# Substitutions in a minibinder against a Mesorhizobium HEAT repeat protein

The target was a HEAT repeat domain-containing protein from Mesorhizobium sp.

Target sequence: MRRHLLRFLDAGRTPSYQSRRSTLRVDAPPIPMTPQDMMSKLLEPGYEGDSELTFALQSEFHKGFPLENLRPLLMSGNLHTQAAAAFLVAEISPRLSFNMNCVVAEIADLLDSKIARIRFDAIEALLGCTTPADGAILGGVMLRLDDEHAGVRWRVTQFIALRNAGSYGSRWKMPPRCARNRRSRSF

Starting binder sequence: MSKEKKEQEELKEFLEFELKRALRRLAKGKNPPEAIEELKEVLEEMKKHGIQPSEEIIEMMRVILQ

All structures and outcomes described here came from computation, and no affinity was measured.

## Round 1: E7D

The E7D variant of the binder was predicted to gain affinity. In helix 1, D7 kept both interactions of the glutamate, resting against target A150 and forming a salt bridge with target R153. The pose shifted, and binder E18 and E38 moved away from the like-charged target E124, so reduced repulsion may have contributed. This variant became the parent, the design on which further substitutions were made.

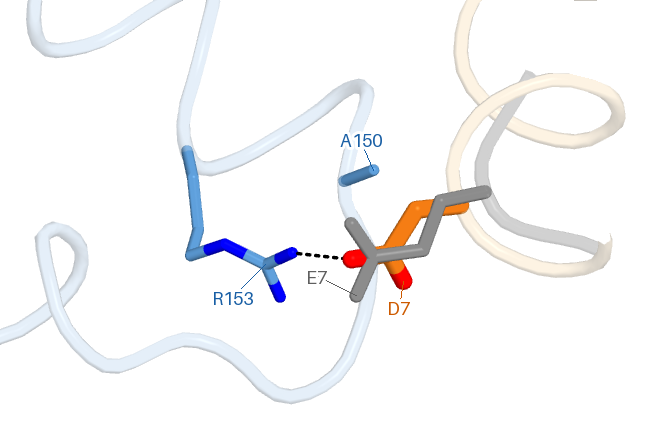
E7D beside target A150 and R153, with the old side chain in gray, the new one in orange and target residues in blue. Dashes in these pictures mark polar contacts in a single prediction; only those that persist from model to model count as bonds in the text.

## Round 2: F14Q and K28E

Modeling suggested that, upon substitution with F14Q and K28E, the binder lost much of its affinity. Binder F14 had nestled among target A116, R117, F120, H149 and G151. Of these, the polar Q14 retained only F120 and G151, while reaching W154. E28 gained contacts with target R2 and L6. Poorer filling of the site around position 14 was a plausible cause, although neither substitution was tested alone.

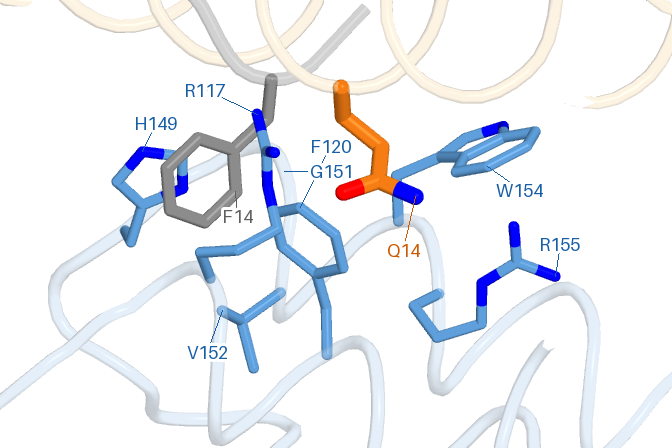
F14Q with target R117, F120, H149, G151 and W154.

## Round 3: K30R

Predicted affinity following K30R turned out higher. Binder K30, in the loop after helix 1, had made no lasting contact, whereas R30 hydrogen-bonded to target S59 and lay against H62. The longer reach and flat guanidinium group of arginine probably supplied an extra anchor. K30R was carried forward.

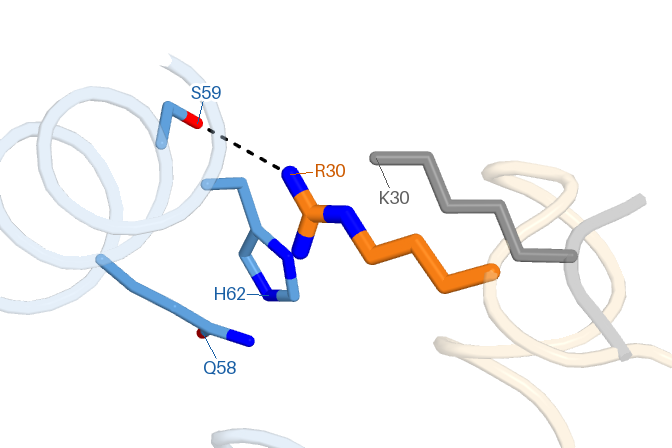
K30R near target Q58, S59 and H62.

## Round 4: L11N and E38V

L11N and E38V left the binder's predicted hold on the target far looser than the parent's, and the complex could not be modeled reliably. In the parent, L11 had lain against target W154, and E38 in helix 2 had paired with target R95, albeit close to E124. Asparagine suits an aromatic surface less well than leucine, and valine cannot form a salt bridge, so either substitution could have been responsible.

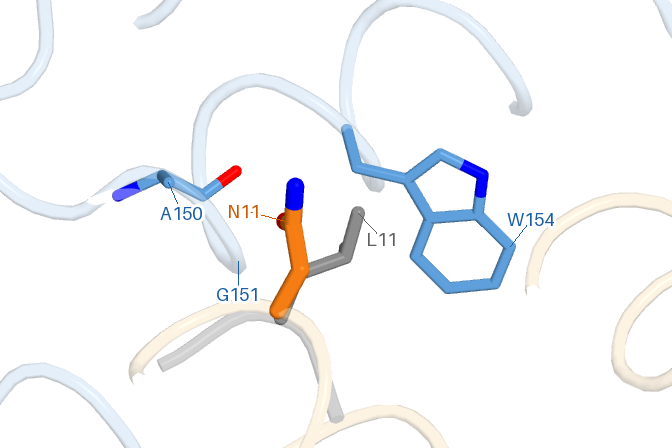
L11N with target A150, G151 and W154.

## Round 5: L11W

With L11W present, the binder's hold was expected to loosen greatly. No dependable binding arrangement emerged. Because this substitution stood alone, it showed that hydrophobicity was not sufficient at binder position 11. The large indole ring probably did not fit where leucine had met target W154.

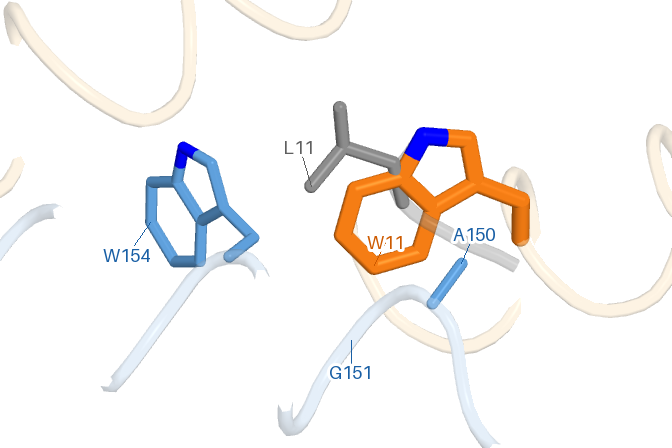
L11W with target A150, G151 and W154.

## Round 6: D7R and E10I

The variant carrying D7R and E10I was predicted to lose affinity sharply, and its placement on the target was uncertain. D7R put a positive charge where the parent had paired with target R153. E10I removed a carboxylate that had touched target H149 and hydrogen-bonded to the backbone of A150. Both changes plausibly harmed this polar patch, but their effects were not separated.

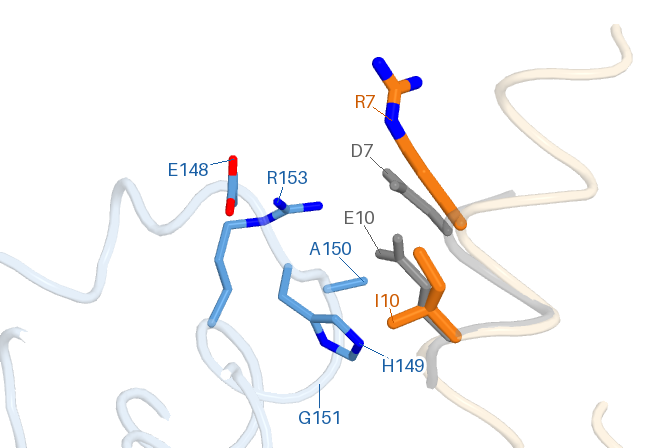
D7R and E10I, laid onto the parent's pose, near target H149, A150 and R153.

## Round 7: F14W, R21Q, R30K and E41S

Modeling suggested that, upon introduction of F14W, R21Q, R30K and E41S, the binder lost considerable affinity. W14 touched the same target residues as F14, and S41 hydrogen-bonded to target Q158. However, Q21 replaced salt bridges to target E91 and D121 with a hydrogen bond to E91, and K30 gave up the loop contacts gained in round 3. In the shifted pose, binder D7 also separated from target A150 and R153. These losses probably acted together.

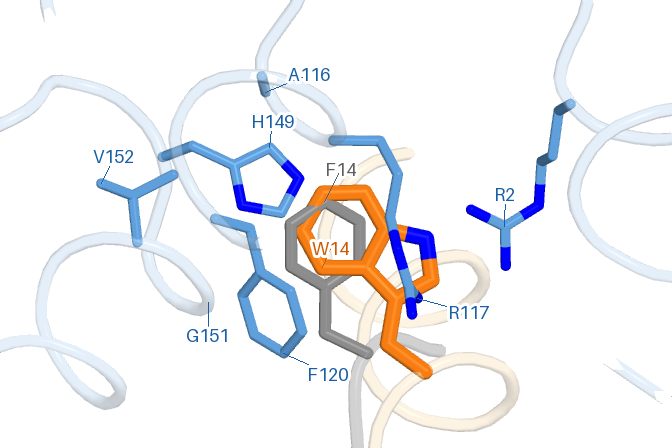
F14W among target A116, R117, F120, H149 and G151.

## Round 8: K3N, L11W, L15Y and E38Q

Computed affinity following K3N, L11W, L15Y and E38Q was far lower, with no trustworthy model of the complex. K3N removed a positive charge near target R153, L15Y enlarged a side chain that had rested on target W154, and E38Q removed the charge paired with target R95. Since L11W alone had already given a similar result, little could be inferred about the other substitutions.

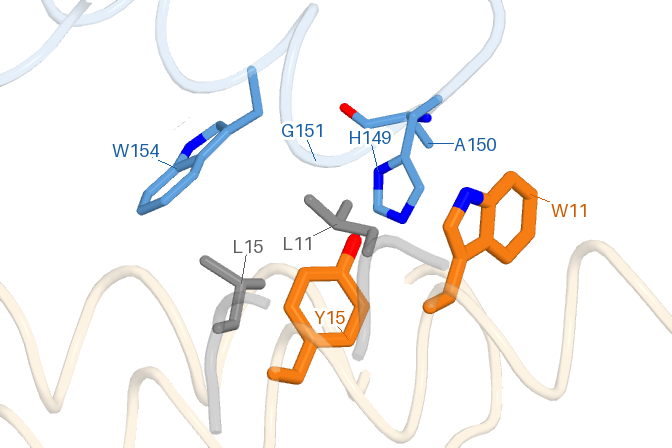
L11W and L15Y near target A150, G151 and W154.

## Round 9: E37Q

E37Q left the binder's predicted hold about as it was. Neither glutamate nor glutamine at this helix 2 position engaged the target consistently, which probably explained why the charge mattered little. The parent was retained.

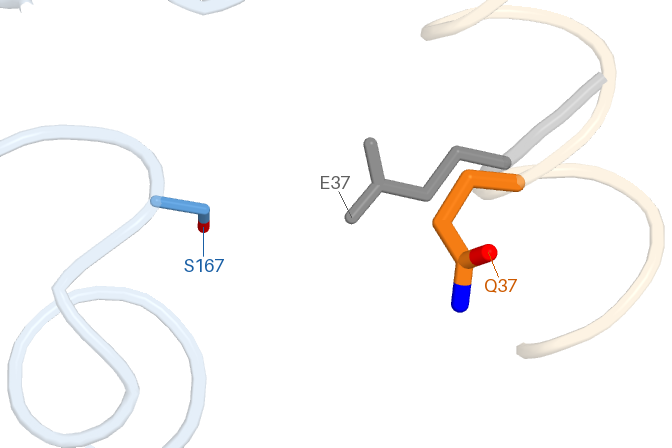
E37Q with target S167.

## Round 10: F14W and R24L

With F14W and R24L present, the modeled hold loosened severely, and no binding mode could be assigned with confidence. Binder R24 had leaned on target F55 and donated a hydrogen bond to Q58, which a leucine side chain cannot do. Tryptophan may also have crowded the site around binder position 14. Both variants containing F14W fared poorly, but each carried other substitutions.

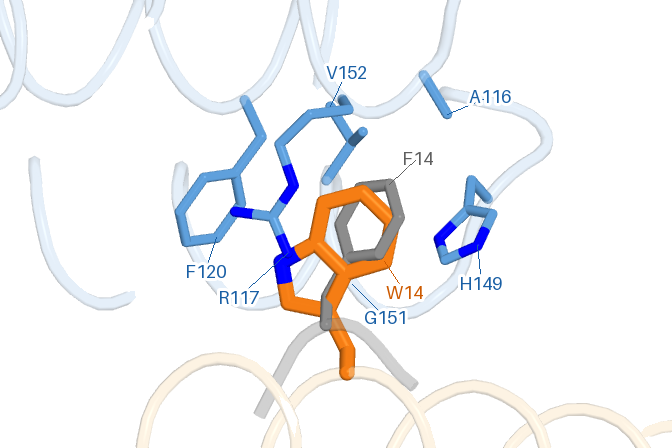
F14W with target A116, R117, F120, H149 and G151.

## Round 11: L15D and L23R

The L15D and L23R variant was predicted to lose much of its affinity, and its docking was unresolved. L15D put a carboxylate where leucine had covered target W154, a poor match for a largely nonpolar ring. Binder L23 had no persistent target contact, so any harm from arginine there may have been indirect, perhaps through the binder's own fold.

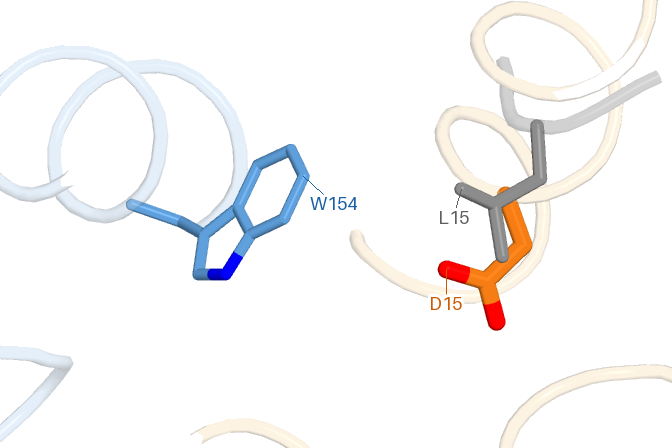
L15D beside target W154.

## Round 12: E10D and R21K

Modeling suggested that, upon substitution with E10D and R21K, the binder gained affinity. D10 stayed against target H149 but lost the hydrogen bond to the A150 backbone. K21 kept the salt bridge to target E91, exchanged D121 for E124 and touched F87, although it lay near the like-charged R117 and R155.

Elsewhere, binder R25 paired with target E124, and binder E41 hydrogen-bonded to target Q158. Better pairing with the target's acidic patch may have explained the gain, though neither substitution was isolated. Both entered the parent.

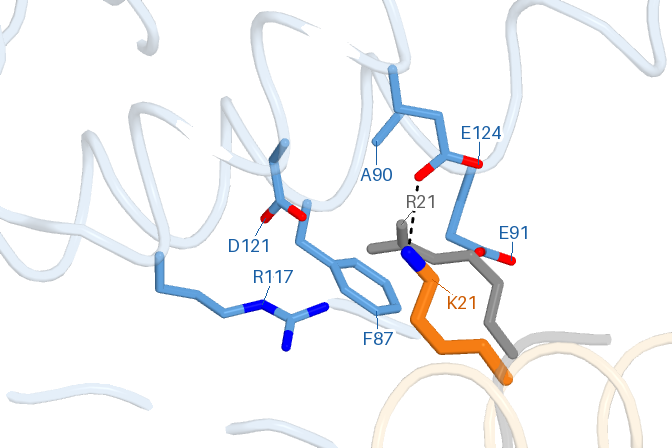
R21K with target F87, E91, R117, D121 and E124.

## Round 13: L11F, F17L, A27Q and R62L

Predicted affinity following L11F, F17L, A27Q and R62L turned out much lower. F11 still met target W154, while L17 kept contact with target R117 but lost F87. Binder position 27 only grazed the target, and position 62 had no stable contact before or after. The lost aromatic contact and added bulk at position 11 were possible causes, but the modest contact changes did not fully explain so large a decline.

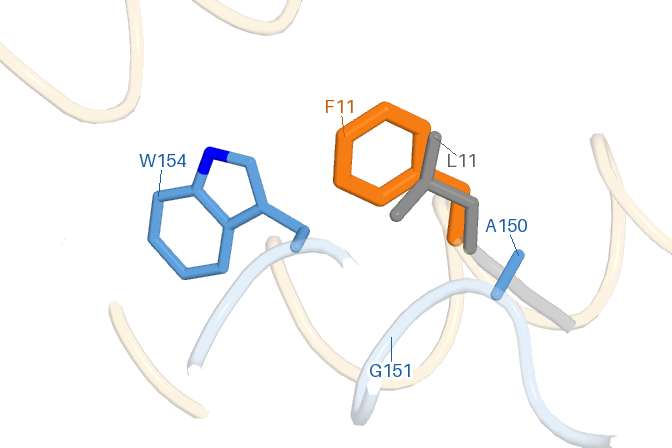
L11F with target A150, G151 and W154.

## Round 14: D10T, K21D, E34F and E41S

D10T, K21D, E34F and E41S left the predicted hold far looser than the parent's, without a credible bound structure. K21D placed a negative charge where lysine had paired with target E91 and E124, making repulsion a likely contributor. The other substitutions altered binder residues that had touched target H149 (D10), brushed W172 (E34) and hydrogen-bonded to Q158 (E41), and their shares remained unknown.

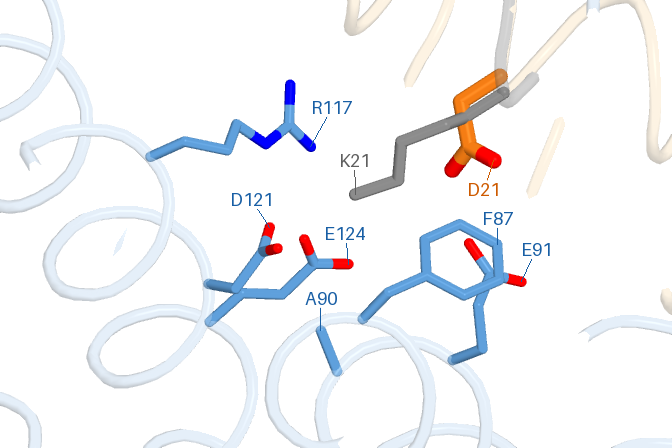
K21D near target E91, D121 and E124.

## Round 15: F14L, F17Y, E18N and K20F

With F14L, F17Y, E18N and K20F present in helix 1, the binder's hold was predicted to tighten. L14 preserved the contacts of phenylalanine with less bulk. Y17 kept target F87 and R117, added F120 and hydrogen-bonded to D121, an interaction its new hydroxyl could support. F20 settled against target L9 and F55, where lysine had made no regular contact.

Binder E18 had formed salt bridges with target R117 and R155 but had sat close to the acidic D121 and E124. Neutral N18 avoided that conflict, stayed against F120 and hydrogen-bonded to R155. Binder K6 and D10 also gained hydrogen bonds to the target backbone at E148 and A150, respectively. No single substitution could be credited, and all four were carried forward.

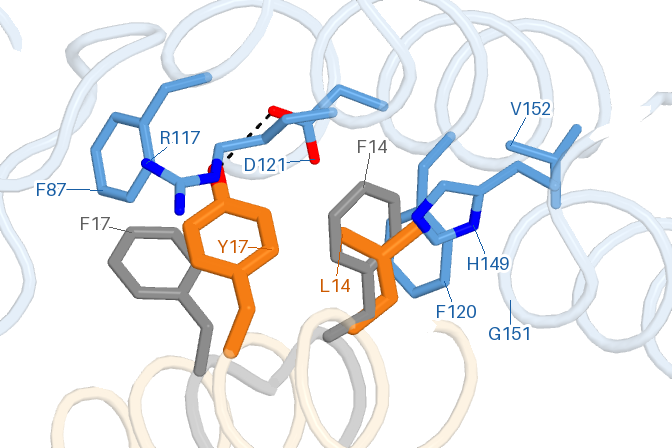
F14L and F17Y with target F87, R117, F120, D121 and H149.

## Round 16: P53Y

The P53Y variant was predicted to lose affinity. Neither side chain, in the loop before helix 3, made lasting contact with the target. The pose shifted: binder F20 gained target L5 and L6, and binder R30 bonded to target S59, while binder N31 no longer rested on target R95. These contacts did not clearly explain the decline, although proline may have helped shape the loop. The parent was kept.

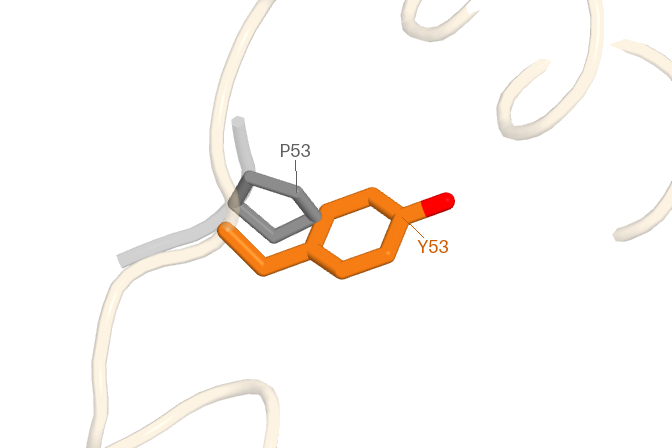
P53Y, with the parent laid onto the new pose and no target residue close enough to be drawn.

## Round 17: Q66G

Modeling suggested that, upon Q66G substitution, the binder retained about the same affinity. This C-terminal position did not engage the target steadily in either form. A shift in pose cost binder N31 its packing against target R95, with little apparent consequence. Q66G was not adopted.

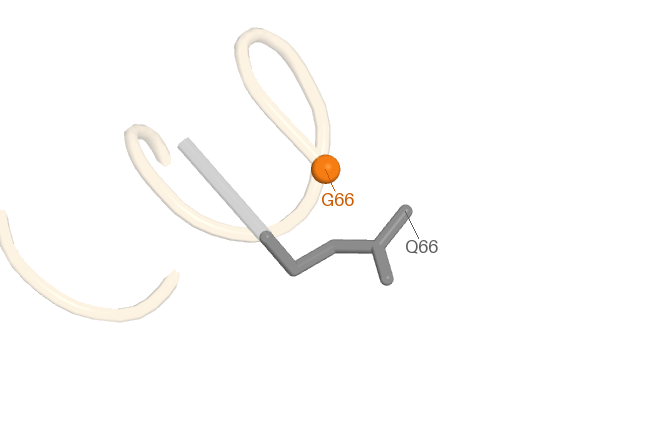
Q66G, with no target residue close enough to be drawn.

## The final design

The best design came from round 15 and carried E7D, E10D, F14L, F17Y, E18N, K20F, R21K and K30R. Its interface was modeled with confidence, and its predicted binding was far stronger than that of the starting binder.

Final binder sequence: MSKEKKDQEDLKELLEYNLFKALRRLAKGRNPPEAIEELKEVLEEMKKHGIQPSEEIIEMMRVILQ

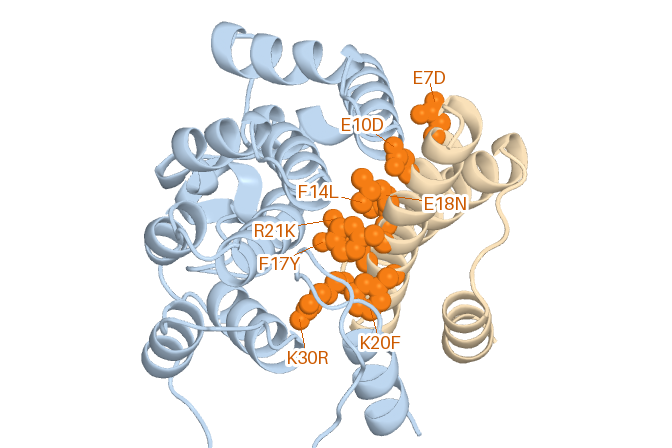
The final complex, with the target in pale blue, the binder in pale orange and side chains that differ from the start as orange spheres.

## What the target wanted from a binder

The predictions favored an interface carried mainly by binder helix 1, although many preferences rested on combined substitutions. Leucine suited binder positions 11 and 15, near target A150 and W154, and position 14, beside target F120 and H149. Aromatic side chains suited position 17, where tyrosine also bonded to target D121, and position 20, against target L9 and F55.

Around this core, the predictions favored aspartate at binder position 7, opposite target R153, and at position 10, beside H149. The best design had a neutral amide at position 18, amid mixed target charges, and positive residues at 21 and 25, facing target E91 and E124. Arginines at binder positions 24 and 30 supplied hydrogen bonds, both to target Q58 in the final model.

The clearest substitutions to avoid were tryptophan at binder position 11 and tyrosine in place of P53, each unfavorable alone. With less certainty, the predictions also argued against polar residues at 11, 14 or 15, extra bulk at 11 or 14, and charge reversal at 7 or 21.